Client: A loop tryptophan, flanked by glycines, stands out at this site on a DUF1905 domain-containing protein from the Terrabacteria group.

The target is: MTLTFSGRLWYWAGPAPWYFISVPPEQCHDLHAASRLVSYGWGMMPVRARIGDTTWKTSLFPQEDRYIVPIKASIRKAERLQQDDEVTVQLAMRS

The starting minibinder is: QSYFYYYLKQGKSEFEFMMEVISRYQVLQAKRAGIGPENVEEAEIDPADIDDETFEEIAKEVMSQ

How do they meet?

Consultant: All structures and outcomes here are predicted, with no binding measured. That tryptophan, target W42, touches all three binder helices. The second helix also covers target W12, W18, F20 and F61, while the following loop forms salt bridges with target K72 and R76. Each candidate is built on, and compared with, the best design so far, the reference.

Client: Rate Y6E, L8K and E14K as positive, negative or null for affinity. None of these helical residues starts with a steady contact.

Consultant: Null, most likely. Binder K14 packs against target W42 and hydrogen-bonds to its backbone, without evident benefit. The reference stays.

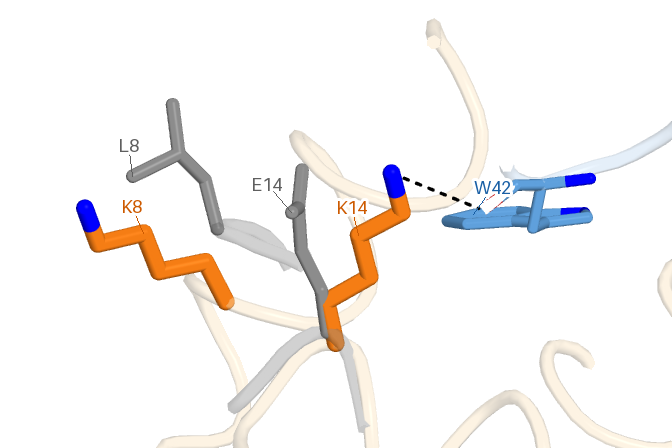
E14K and L8K are shown with old side chains gray, new ones orange and target W42 blue. Only one of the repeated predictions is pictured each time, with dashes for its possible hydrogen bonds; only those that persist from model to model count as bonds in the text.

Client: Do V40I, E44Q and M63F enhance binding? Only loop residue E44 has steady contacts, a salt bridge to target K72 and a hydrogen bond to S74.

Consultant: Yes, predicted binding improves greatly, and this becomes the reference. The pose shifts: Q44 lies against target W18, I40 grazes A16 and P17, and F63 makes no lasting contact. A neutral amide may suit that aromatic surface, though no change is isolated.

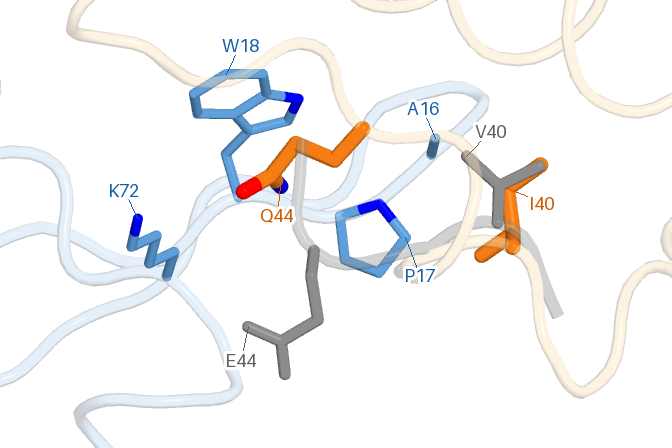
E44Q and V40I appear with target A16, P17, W18 and K72, the old binder overlaid on the new pose.

Client: I'm curious whether S13F, F15W and E41D hold the target more firmly. S13 brushes target E64, second-helix F15 contacts W12, Q63 and I68, and E41 pairs with R76.

Consultant: No, less firmly in the prediction. F13 reaches target W42, W15 adds W10 and F20, and D41 keeps the salt bridge. The added contacts don't explain the loss.

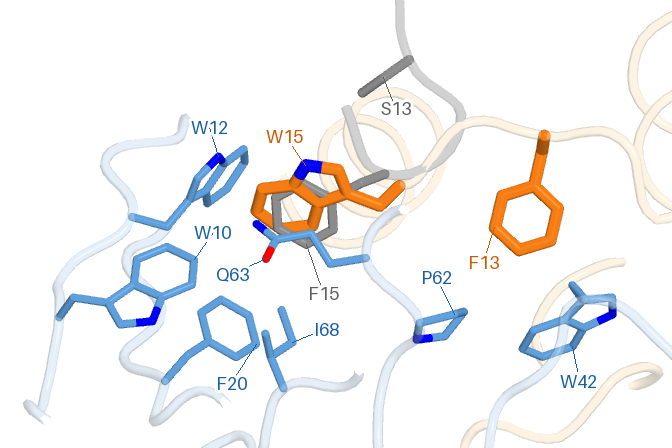
F15W and S13F are shown with target W10, W12, F20 and W42.

Client: How do the loop changes E41A, A48T and I50L rate? E41 pairs with target R76, A48 touches K57 and T58, and I50 meets M44 and S59.

Consultant: Strongly negative, most likely. T48 bonds to target K57's backbone and L50 adds F61, but A41 cannot form the salt bridge. That loss may matter, as may binder S23 releasing target W12 and A16.

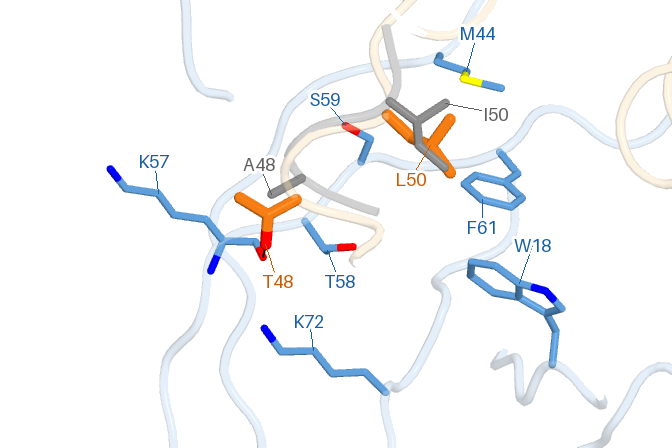
A48T and I50L appear with target M44, K57, S59 and F61.

Client: Do F4Y, E14K and G36P enhance binding? First-helix F4 rests on target W42, E14 grazes it, and loop G36 has no steady partner.

Consultant: Yes, modelled binding improves, and all three carry forward. Y4 and K14 pack against target W42, K14 bonds to its backbone, and binder M18 joins them. P36 might stiffen the loop. E14K brought no gain in its earlier combination, so the credit is uncertain.

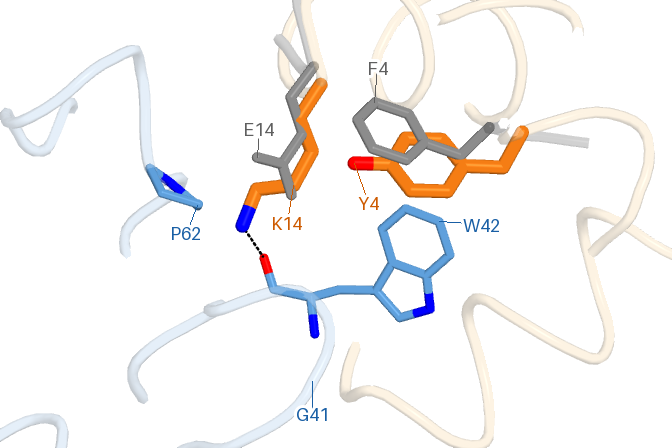
E14K and F4Y are shown with target G41, W42 and P62.

Client: Is the target held more firmly with D49E, D51T and E56N? The loop aspartates lack steady contacts, while third-helix E56 packs against and hydrogen-bonds to target W42.

Consultant: No, less firmly, as computed. N56 keeps the bond but loses the packing, and T51 only brushes target M44. The shorter asparagine may cover W42 less well.

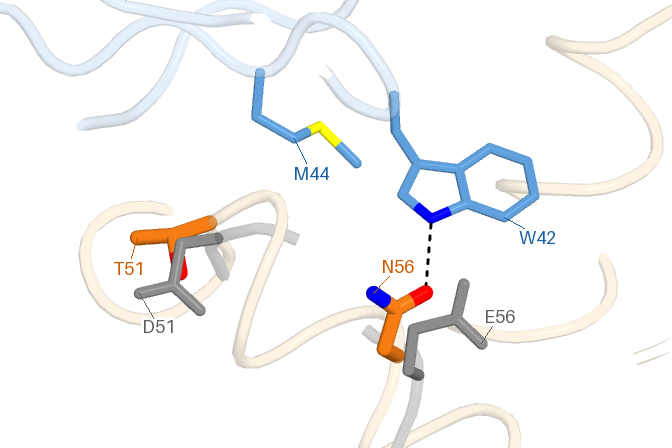
E56N and D51T appear with target W42 and M44.

Client: Rate M19R, P37M and I45P. Second-helix M19 touches target W12, W18, F20 and F61. In the loop, P37 has no steady partner and I45 grazes W18.

Consultant: Positive, most likely, making this the reference. R19 keeps target W12 and F20, while M37 and P45 only skim the target. Binder K14 switches its bond to target G41, and F15 gains W10 and F61. Arginine can lie favorably against aromatic rings and proline may steady the loop, but neither effect is isolated.

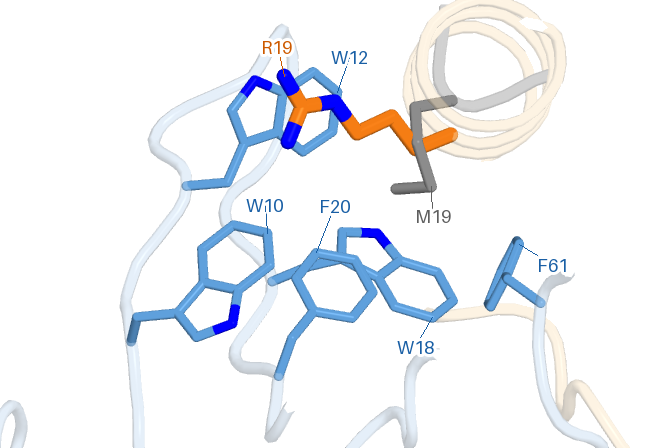
M19R is shown with target W12, W18, F20 and F61.

Client: Do I40V, Q44M and D51T enhance binding? I40 contacts target A16 and P17, Q44 contacts W18, and D51 has no steady partner.

Consultant: No, predicted binding drops sharply. V40 moves to target P15, binder M44 touches A16 and W18, and T51 makes only glancing contact. The altered loop may seat the second helix less well, since binder S23 loses target W12.

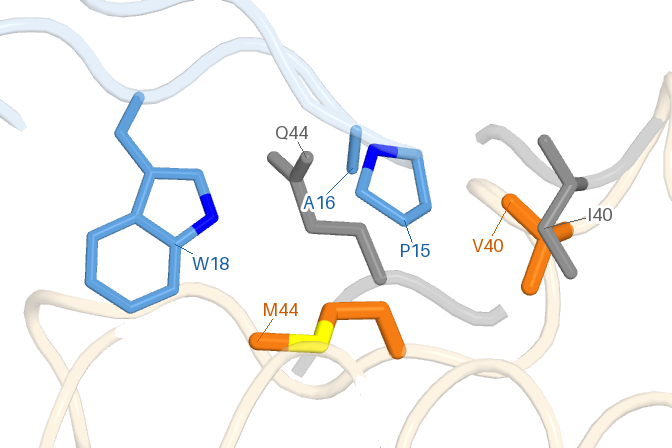
I40V and Q44M appear with target P15, A16 and W18, the old binder overlaid on the new pose.

Client: Would K14E, F15H and S23V give a firmer hold? K14 meets target G41 and W42. F15 sits among W10, F20, F61, Q63 and I68, and S23 touches W12 and P15 and bonds to A16's backbone.

Consultant: No, a far weaker hold is expected. No reliable pose emerges, so new contacts are unknown. Reversed charge, a more polar ring and a lost hydroxyl could each contribute.

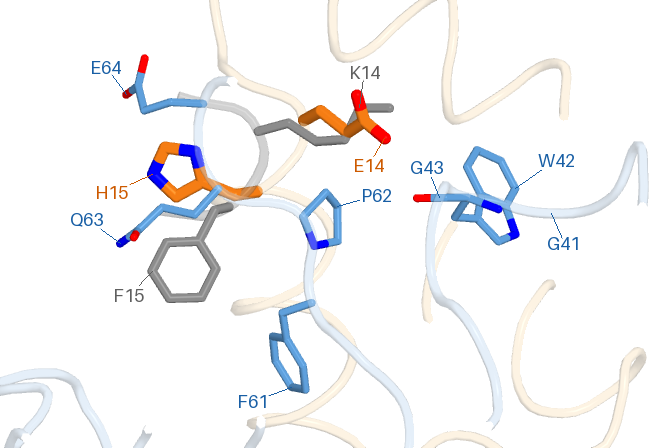
F15H and K14E are shown with target G41, W42, F61 and Q63.

Client: Rate R24Y, Q44I and F55M. Second-helix R24 touches target P15, Q44 touches W18, and third-helix F55 touches W42.

Consultant: Strongly negative, most likely. Each replacement only grazes its partner, and binder Y4 loses target W42. Looser packing is a plausible cause.

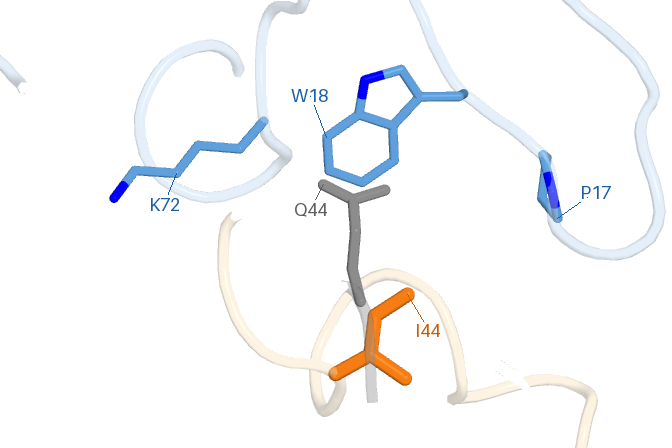
Q44I appears with target P17, W18 and K72.

Client: Do K14I, M18Y and E56Y enhance binding? All three present residues contact target W42, and M18 also touches M44 and F61.

Consultant: No, computed binding is much reduced. I14 retains target W42 but loses the G41 bond, Y18 lies against G43 and M44, and Y56 disengages. Dismantling the contacts around W42 probably hurts.

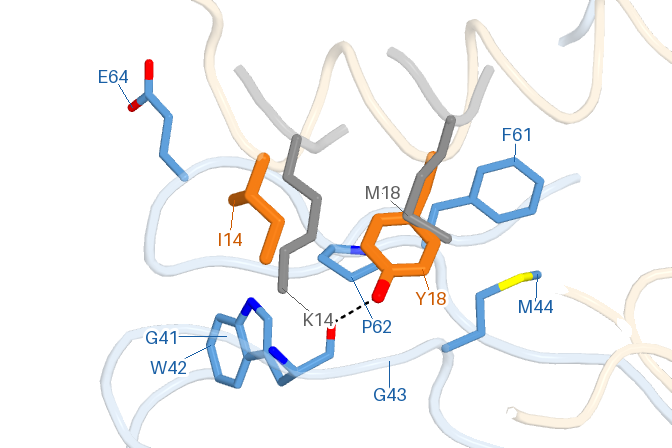
M18Y and K14I are shown with target G41, W42, M44 and F61.

Client: I wonder whether F15Y, E41D and F55Y tighten the hold. F15 occupies its largely aromatic patch, E41 meets target A73 and R76, and F55 meets W42.

Consultant: No, the predicted hold loosens. D41 and Y55 keep their partners, but Y15 leaves the patch for target P62. Its hydroxyl may be hard to accommodate there.

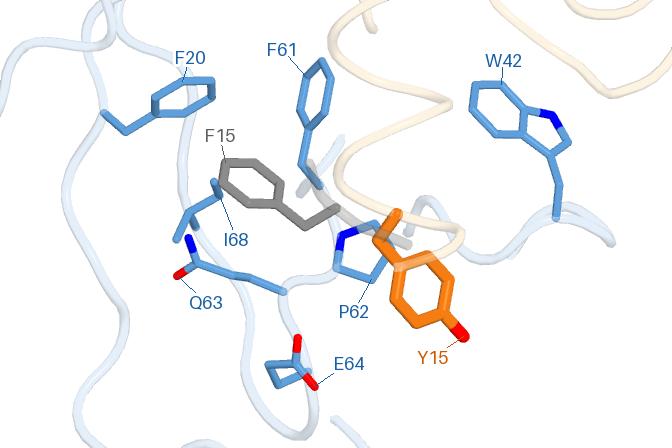
F15Y appears with target F20, F61, P62 and I68.

Client: Rate K14E, F15V and S23Q, where the reference touches target W42, the aromatic patch and the P15 loop, respectively.

Consultant: Strongly negative, most likely, with no dependable pose to inspect. Both candidates altering these positions together share K14E, so its effect cannot be separated from losing F15 and S23.

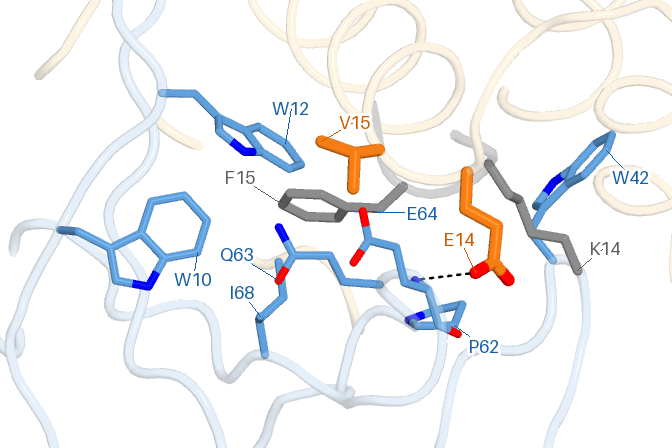
F15V and K14E are shown with target W10, W12, W42 and I68.

Client: Do I22E, A48R and D52Y enhance binding? Second-helix I22 covers target W18 and F61, A48 meets K57 and T58, and third-helix D52 touches G41 and bonds to W42's backbone.

Consultant: No, modelled binding falls steeply, and the pose shifts. E22 keeps only target F61, Y52 keeps only G41, and R48 reaches Y40 and S95, close to R94. Charge on a hydrophobic surface and repulsion between arginines are both plausible costs.

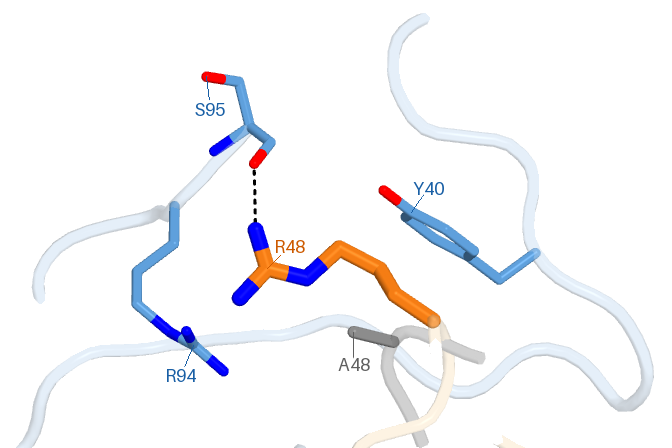
A48R appears with target Y40, R94 and S95, the old binder overlaid on the new pose.

Client: Is binding firmer with R19M, I40V and Q44E? They restore starting residues where the reference touches target W12 and F20, A16 and P17, and W18, respectively.

Consultant: No, it is predicted to be less firm. M19 regains target W18 and F61, V40 loses P17, and E44 trades W18 for the K72 salt bridge. That bridge may not repay the lost loop packing.

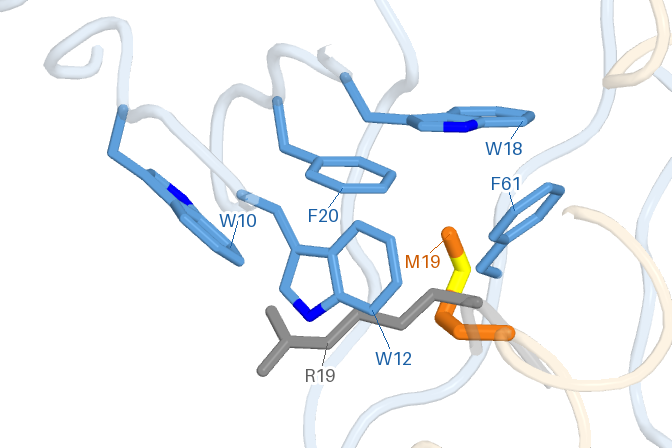
R19M is shown with target W10, W12, W18, F20 and F61.

Client: Rate R19M and Q44E with F55M instead, replacing a ring that rests on target W42.

Consultant: Negative, most likely. M19 again spreads across the aromatics, E44 touches target W18, K72 and A73, and M55 touches W42 and M44. Binder Y4 loses target W42 and F15 loses F61, which may outweigh those gains.

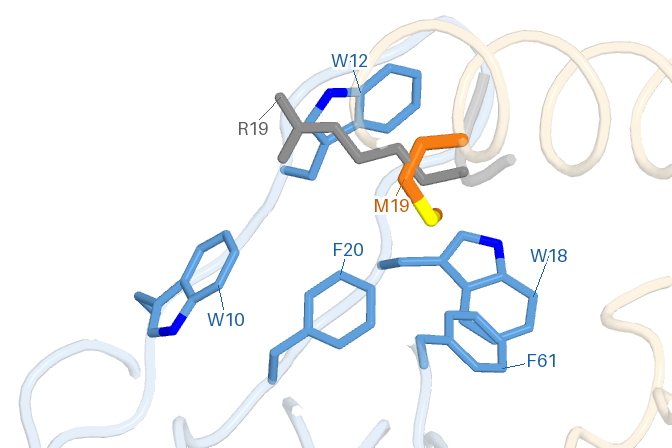
R19M appears beside target W12, W18, F20 and F61.

Client: Do R19V, R24Y and P47L enhance binding? R19 contacts target W12 and F20, R24 contacts P15, and loop P47 meets W18, P70 and S59.

Consultant: No, predicted binding is about unaltered, so the reference stays. Those partners persist, and V19 and L47 add target F61. Arginine thus seems dispensable at both positions, and the earlier loss involving R24Y more likely reflects Q44I or F55M.

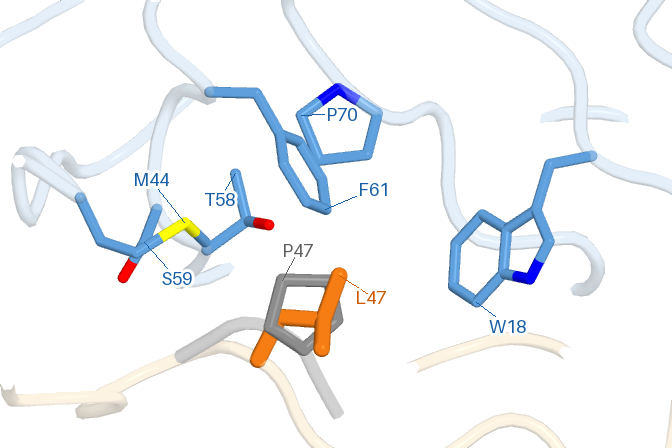
P47L is shown with target W18, S59, F61 and P70.

Client: Would F17I, Q44F and A48S hold the target more firmly? Second-helix F17 touches target W42, Q44 touches W18, and A48 touches K57 and T58.

Consultant: No, far less firmly, as modelled. I17 keeps target W42 and S48 makes a backbone hydrogen bond with T58, but F44 finds no steady partner. Losing its contact with target W18 may contribute.

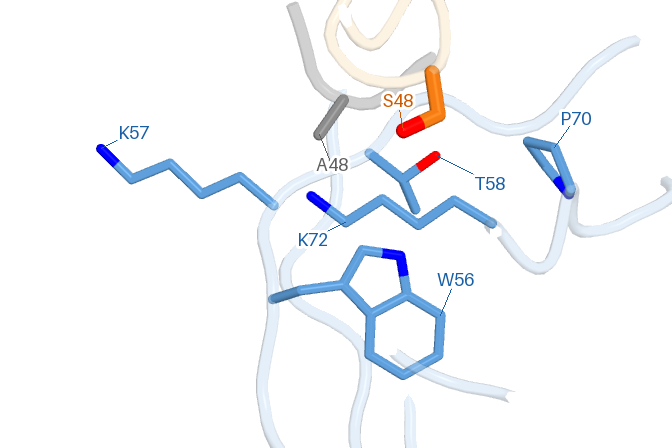
A48S appears with target K57, T58 and P70, the old binder overlaid on the new pose.

Client: Which design comes out best?

Consultant: The one carrying F4Y, E14K, M19R, G36P, P37M, V40I, E44Q, I45P and M63F. It has a confidently modelled interface and is predicted to bind far better than the start.

Its sequence is: QSYYYYYLKQGKSKFEFMREVISRYQVLQAKRAGIPMENIEEAQPDPADIDDETFEEIAKEVFSQ

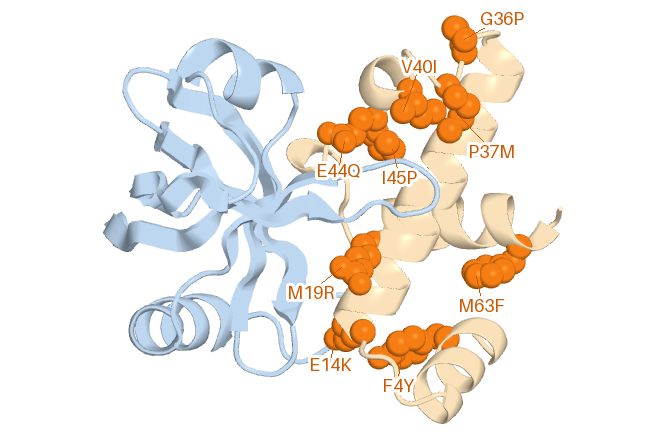
The final complex shows the target pale blue, the binder pale orange and the changed side chains as orange spheres.

Client: What does this target want from a binder?

Consultant: The changes come in groups, so individual preferences are inferences. The predictions favor surrounding target W42 with aromatic Y4, F17 and F55, flexible M18, and hydrogen-bonding K14, D52 and E56. Across the target's aromatic strands, they favor phenylalanine at binder position 15 and hydrophobic I22, with small, polar S23 bonding to target A16. Position 19 appears to accept arginine or valine.

In the binder's loop, they favor I40 against target A16 and P17, an acidic residue at 41 facing R76, glutamine at 44 against W18, and small A48 beside K57 and T58. They disfavor combinations that replace binder F15, make position 44 hydrophobic or acidic, put charge at 22 or arginine near target R94, or thin the packing around target W42.